# Design review: a minibinder for a Streptomyces Pvc16 protein

The target is a Pvc16 N-terminal domain-containing protein from Streptomyces.

Target sequence: MSVVHRVDETLKEGLLRGPLRAANAQVLFETPDSDWAARRSGPCVNVFLYGIEEDSSRTQSGGVSVVDEQGAVVGYGTPPRFFRLLYLVSVWAQSVQDEHRMLGTLLEWCVRTEELTVTGVPGRGDPGARLSLGLRETPPGAESAASRLWTSLGTPARPVLDLVVTVPLGRPTQDTGPAPAKGLALRALQLPDTAQRSGDPATTPPMSEPAQPVRRRSIQEMA

Starting binder: SEEEVEEVLNYAKEFMEFLLEEFGLKNGIWLVEATMDYADGRSIVAQVLKDKDGKIEAEWEEYN

Predicted structure:
Amino acid sequence: MSVVHRVDETLKEGLLRGPLRAANAQVLFETPDSDWAARRSGPCVNVFLYGIEEDSSRTQSGGVSVVDEQGAVVGYGTPPRFFRLLYLVSVWAQSVQDEHRMLGTLLEWCVRTEELTVTGVPGRGDPGARLSLGLRETPPGAESAASRLWTSLGTPARPVLDLVVTVPLGRPTQDTGPAPAKGLALRALQLPDTAQRSGDPATTPPMSEPAQPVRRRSIQEMA
Amino acid sequence: SEEEVEEVLNYAKEFMEFLLEEFGLKNGIWLVEATMDYADGRSIVAQVLKDKDGKIEAEWEEYN
């Protein structure tokens, strides 16, 4: 039903039909904390959603003209919005050699597979909804998502793929809101249970590393 | 300005609400961040945190 559920199912089917078709491995979508890592059994590929970002570089500004067969404008619709779903993909097997073999196969699949067709056509999605796949690169000098996540999860670091799935959401409803403002960036990150640190935006720094903040205010909202 | 801060904070709150409704992020702890870069080189960063119980907290910082 939800967009995330549809993407997860699409990824699962793509993985099982592709790089895992000859493998005896499950596809899981768990939080890979230390408790999970200790309890898990059997070979698996774990696909952990750790963040969501709006990709405003693909979004058209303003309304999209709706035209009839003669080219006359009969209305205006909302252009599709694009979101990047950020997945930490890890491989778990009995030997490091098996893990590396499977990771290499996954890497090759991610590089070769540019799009997947959404399973079960989302009721709110673009009618031609296709997921774009890519691997997220860590800028030089920046901490990788994997490094931050393994530390936060308390799980010993291991090699991963930092998978980016771009989802078009072309909902023609008013609930999509106005077009993104120029200069605005929106992102969401999933944090571990021990990271309830209100008032520390430095945990998720801005795109640049500014000096000291000029003004700061903490706002606590109670339900 | 105070109006700019409120605008960026509202973007963060609206994005959190949008993700909860459309993307189904009911479980877990999520931090939403809105960053606005202005032409004069200033930036405002607003963060909205949803804990595992659904409690919402917000804050912001302005940079020069």

All structures and outcomes here are computational predictions, and none has been measured.

## Trial 1: E57L/Y63F

Relative to the starting design, E57L/Y63F makes a better predicted binder, which becomes the working design. In the binder's third strand, E57 rests against target Q220, and Y63 against target P210, Q212 and P213. Afterwards, L57 only grazes target M222, and F63 target V214 and R215. The strand also loses backbone hydrogen bonds to target I219 and V214, so the contacts do not explain the gain.

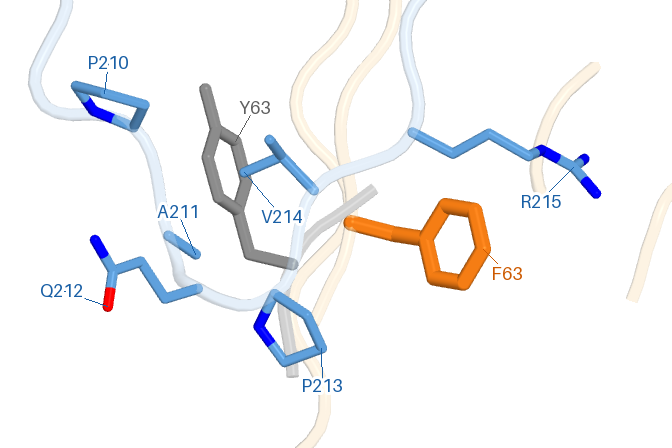
Y63F beside target P210 through R215, with the old side chain gray, the new one orange and target residues blue. Dashes in these pictures mark polar contacts in a single prediction; a bond that most other predictions lack is treated as absent in the text.

## Trial 2: E2D/D37S/F63I

Should E2D/D37S/F63I be adopted, the target is expected to be held more weakly. Binder position 2 has no lasting contact either way, and S37 preserves the backbone hydrogen bond to target G183. I63 loses the light touch of F63 on target V214 and R215. An aromatic ring may help there, although that mutation is not tested alone.

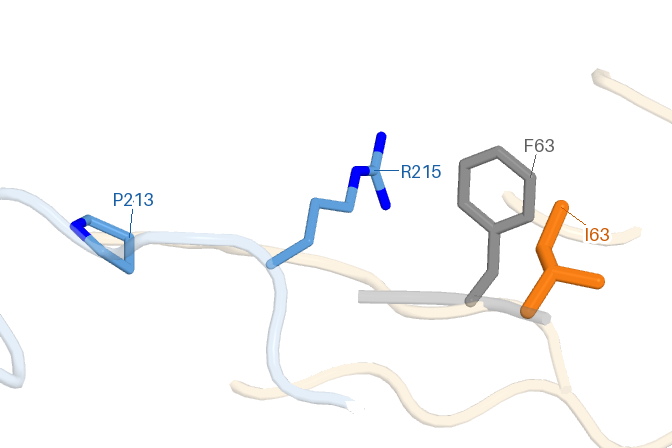
F63I near target P213 and R215.

## Trial 3: G24Y/E33D

The G24Y/E33D variant looks like a far worse binder than the working design in the prediction, and cannot be placed reliably. Beforehand, binder G24 brushes target S2, while E33 engages target R187 through a backbone hydrogen bond, packing and a salt bridge. Aspartate may be too short for that bridge, or tyrosine may strain a loop that needs glycine's flexibility.

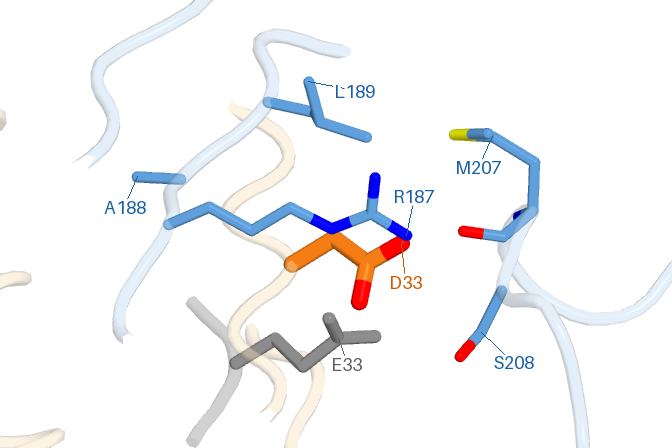
E33D, laid onto the earlier pose, with target R187, A188, L189 and M207.

## Trial 4: E2N/E14W

The E2N/E14W mutations boost predicted affinity and are carried forward. Binder position 2 stays out of contact. In the helix, E14 has no stable partner, whereas W14 lies against target R81, G177, P178 and L186. The pose shifts, bringing binder Y11 onto target P178 and taking binder I29 off target D193. The broad indole ring suits proline, leucine and the flank of an arginine, a plausible source of the pair's gain.

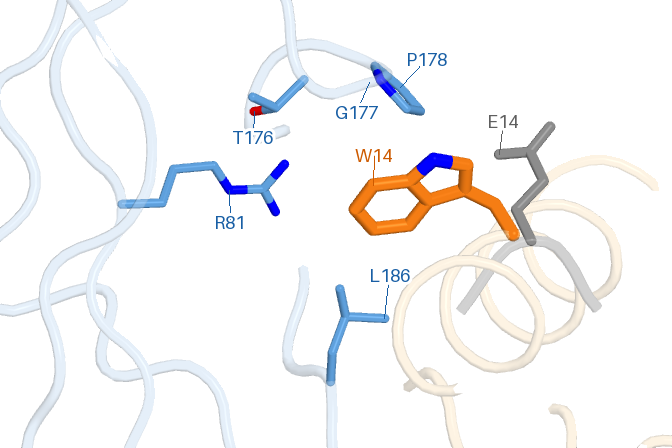
E14W among target R81, G177, P178 and L186.

## Trial 5: F23Y/Q47I

Relative to the working design, F23Y/Q47I makes a much poorer predicted binder, with no dependable pose. Binder F23 sits among target V3, V4, I52, F83, L85 and L169, while Q47, in the binder's second strand, has no persistent contact. Tyrosine's hydroxyl would probably be costly to bury in so nonpolar a pocket, though an effect of I47 on the fold cannot be excluded.

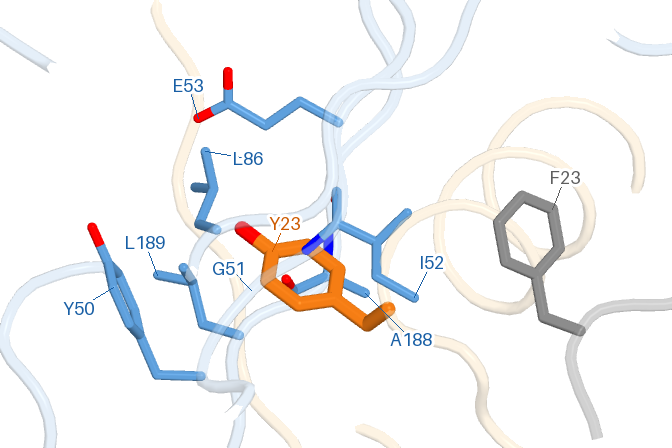
F23Y, laid onto the earlier pose, with target Y50, G51, I52, A188 and L189.

## Trial 6: W14E/I29P/L57E

Should W14E/I29P/L57E be adopted, the target is predicted to be held far more weakly. E14 gives up the tryptophan's whole patch, and binder Y11 leaves target P178 as the pose moves. P29 keeps the backbone hydrogen bond and packing with target L191 but loses target Q196. Binder position 57 trades target P201 for S198. Removing the indole is a likely cost, but the three effects cannot be separated.

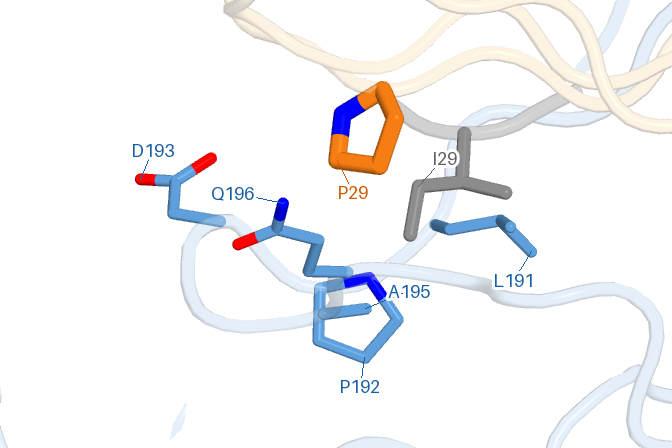
I29P beside target L191, P192, D193 and Q196.

## Trial 7: L31Y/A34I/K52N

As modelled, the L31Y/A34I/K52N variant looks like a much worse binder than the working design. Y31 retains leucine's backbone bond to target L189 and its packing against L191. I34 presses on target L186, which alanine only skims, and N52 replaces a salt bridge to target D193 with a hydrogen bond. The binder shifts, and its M36 leaves target G183. Crowding along the binder's first strand and the lost charge pair could both contribute.

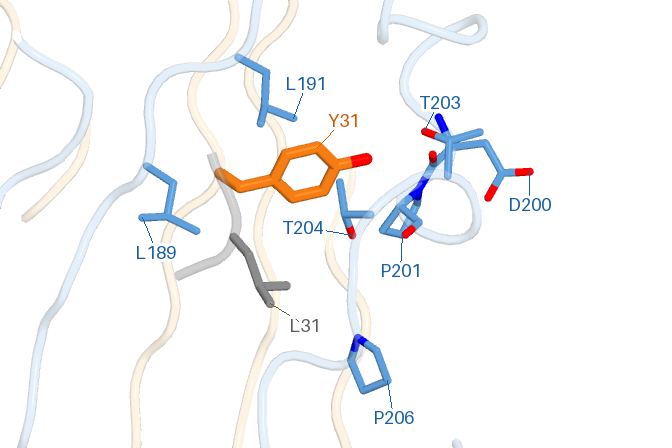
L31Y near target L189, L191, P201 and T204.

## Trial 8: W30V/V32I

The W30V/V32I mutations severely compromise predicted affinity and leave the binder's placement uncertain. Binder W30 bridges two target segments, L49 to G51 and A188 to Q190, while V32 only grazes target R187 and A188. Valine probably cannot span that space, although the extra bulk of I32 may also matter.

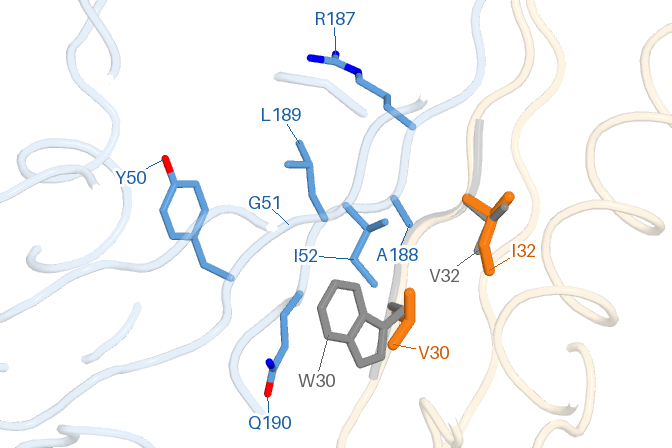
W30V/V32I, laid onto the earlier pose, with target Y50 to I52 and R187 to Q190.

## Trial 9: F15A/I29P

Against the working design, F15A/I29P yields a far poorer predicted binder, without a trustworthy pose. Binder F15 covers target F83, L186 and R187, and I29 meets target L191 and Q196. Alanine would presumably leave a hollow between helix and target. Proline may also constrain the loop badly: both variants containing it fare much worse, but both also remove an aromatic side chain.

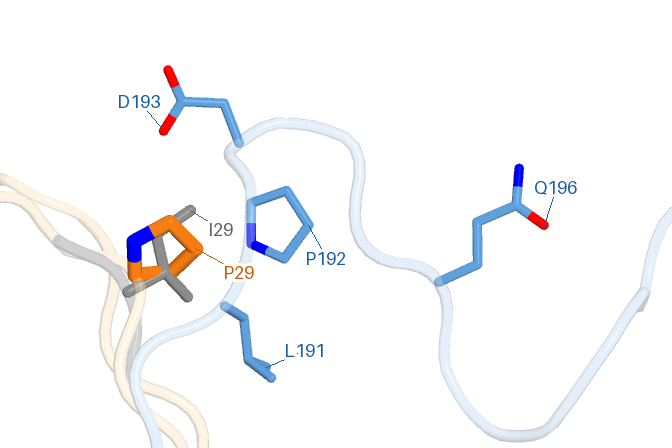
I29P with target L191, P192, D193 and Q196.

## Trial 10: W14E/F18E/F63Y

With W14E/F18E/F63Y adopted, the target would be held more weakly, according to the prediction. E14 again forfeits the tryptophan contacts. E18 exchanges packing against target F83 and L169 for a salt bridge to target R81. Y63 brushes target R216 and R217 just as F63 does, and binder W30 gains target I52. The new interactions apparently do not repay the loss of two aromatic rings from the helix.

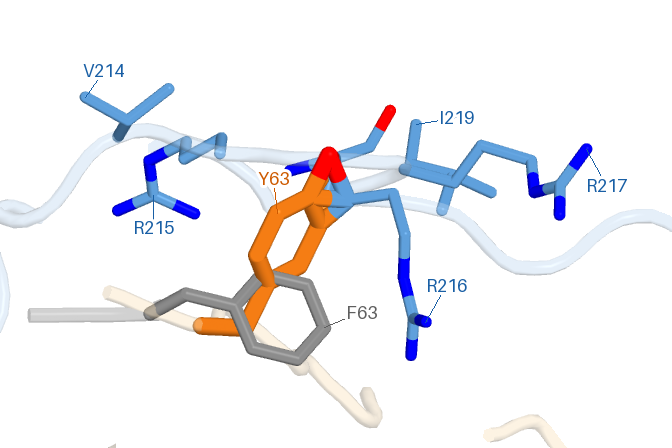
F63Y beside target V214 to R217 and I219.

## Trial 11: I29D/E59D/F63Y

The I29D/E59D/F63Y variant looks like a better predicted binder and becomes the working design. D29 keeps the backbone bond to target L191 and forms a hydrogen bond with target Q196, where isoleucine only packs. D59 lightly touches target R216, whereas E59 has no steady partner in the preceding design. The faint contacts of binder position 63 move to target P213, V214 and R215, and binder W30 reaches target I52 in the shifted pose. Pairing a carboxylate with glutamine's amide may help, but no single mutation can be credited.

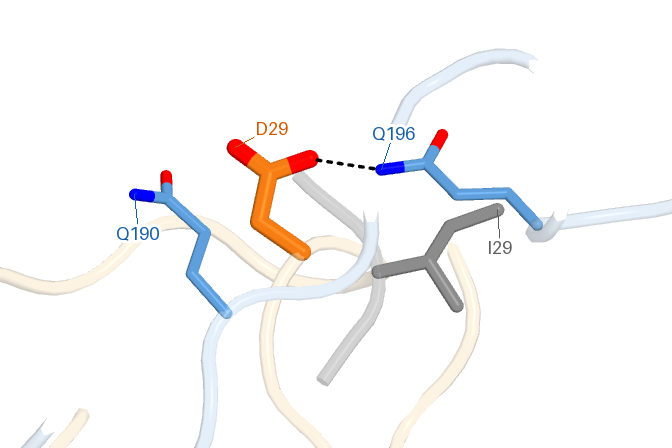
I29D with target Q190 and Q196, the old binder laid onto the new pose.

## Trial 12: T35V/Q47N

The T35V/Q47N mutations sharply reduce computed affinity. V35 maintains the backbone bond to target A185, and N47 loses a marginal contact with target M207. As the pose changes, binder F23 and N27 gain hydrogen bonds to target S2 and Q190 respectively, while binder M36 leaves target G183. These changes do not explain so large a drop. Valine matches threonine's shape, so the missing hydroxyl is one possibility.

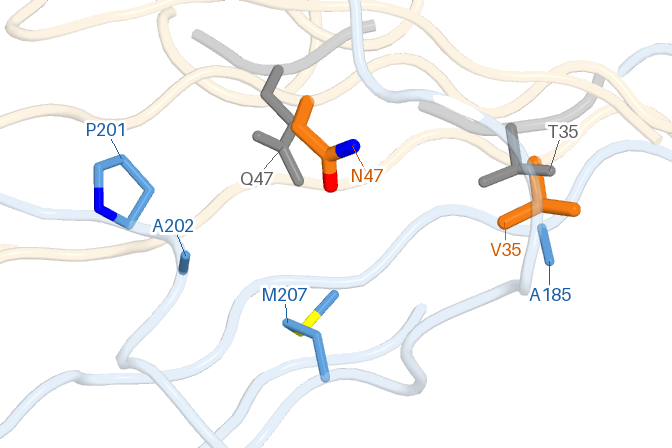
T35V/Q47N with target A185, P201, A202 and M207.

## Trial 13: Y11I/E61L

Relative to the working design, Y11I/E61L makes a much weaker predicted binder. Y11 spans target P178, A181 and L184, but I11 reaches only L184. Binder position 61 remains in glancing contact with the target's arginines. In the altered pose, binder L49 gains target L191, but W14 loses target R81 and L186, and E22 loses its backbone bond to target V3. This suggests that Y11 helps seat the helix, including W14 one turn away.

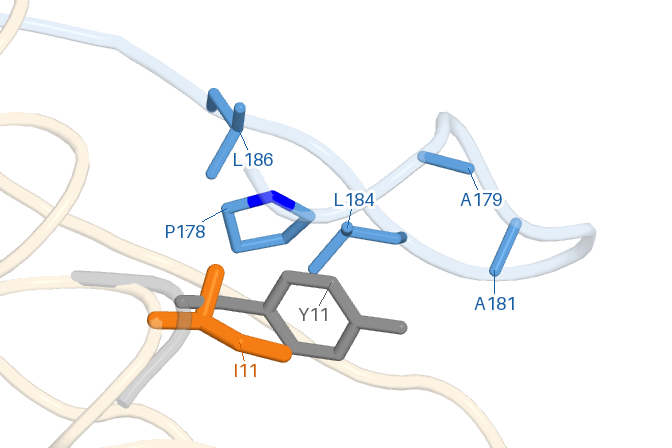
Y11I among target P178, A181, L184 and L186.

## Trial 14: D59E/E61W

Should D59E/E61W be adopted, the target is expected to be held much more loosely. E59 forms a salt bridge with target R217, and W61 lies along target R215 to R217, where the previous side chains make only slight contact. The pose shifts, and binder F23 and N27 again gain hydrogen bonds to target S2 and Q190. The added contacts leave the loss unexplained.

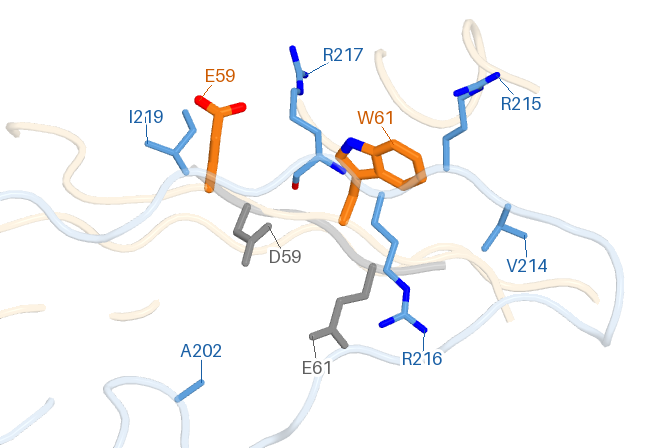
D59E/E61W near target V214 to R217 and I219.

## Trial 15: T35I/N64S

The T35I/N64S variant looks like a far worse predicted binder than the working design. The pose moves, yet I35 retains the backbone bond to target A185, and binder position 64 has no lasting contact either way. The contacts offer no explanation, but both variants that make position 35 nonpolar fare badly, hinting that threonine's polarity matters.

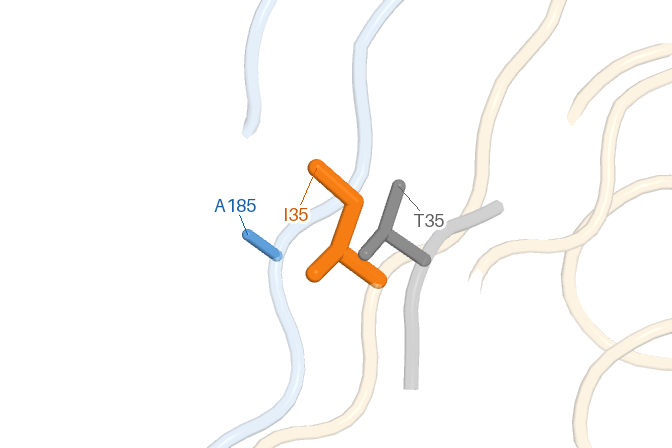
T35I beside target A185.

## The resulting design and what the target favors

The best design comes from trial 11 and is predicted to bind far better than the start. It carries E2N/E14W/I29D/E57L/E59D, with position 63 restored to tyrosine.

Final binder: SNEEVEEVLNYAKWFMEFLLEEFGLKNGDWLVEATMDYADGRSIVAQVLKDKDGKILADWEEYN

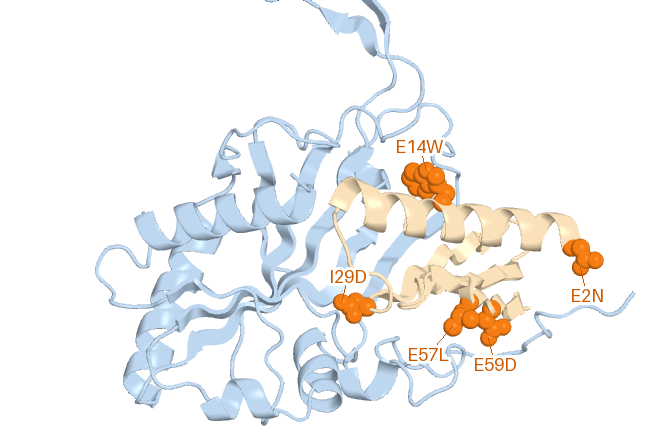
The final complex, with the target pale blue, the binder pale orange and side chains that differ from the start as orange spheres.

The predictions favor an aromatic face on the binder's helix: Y11 and W14 around target P178, F15 and F18 against target F83, and F23 in the nonpolar pocket that includes target I52 and L85. Binder L19 and L25 add packing on target I52.

They also favor a binder segment whose positions 29, 31, 33, 35 and 37 pair with the target backbone from L191 to G183. The preferred side chains there are a hydrogen bond acceptor at 29, a large aromatic at 30, a glutamate reaching target R187 at 33, and threonine at 35.

Because every trial combines mutations, the cautions are inferences. The predictions argue against shrinking the interface aromatics or making them more polar, putting proline at 29, shortening E33, adding bulk at 31 and 34, and making 35 nonpolar. Contacts between the binder's third strand and the target's arginine-rich tail vary from pose to pose, and adding more is no dependable route to tighter predicted binding.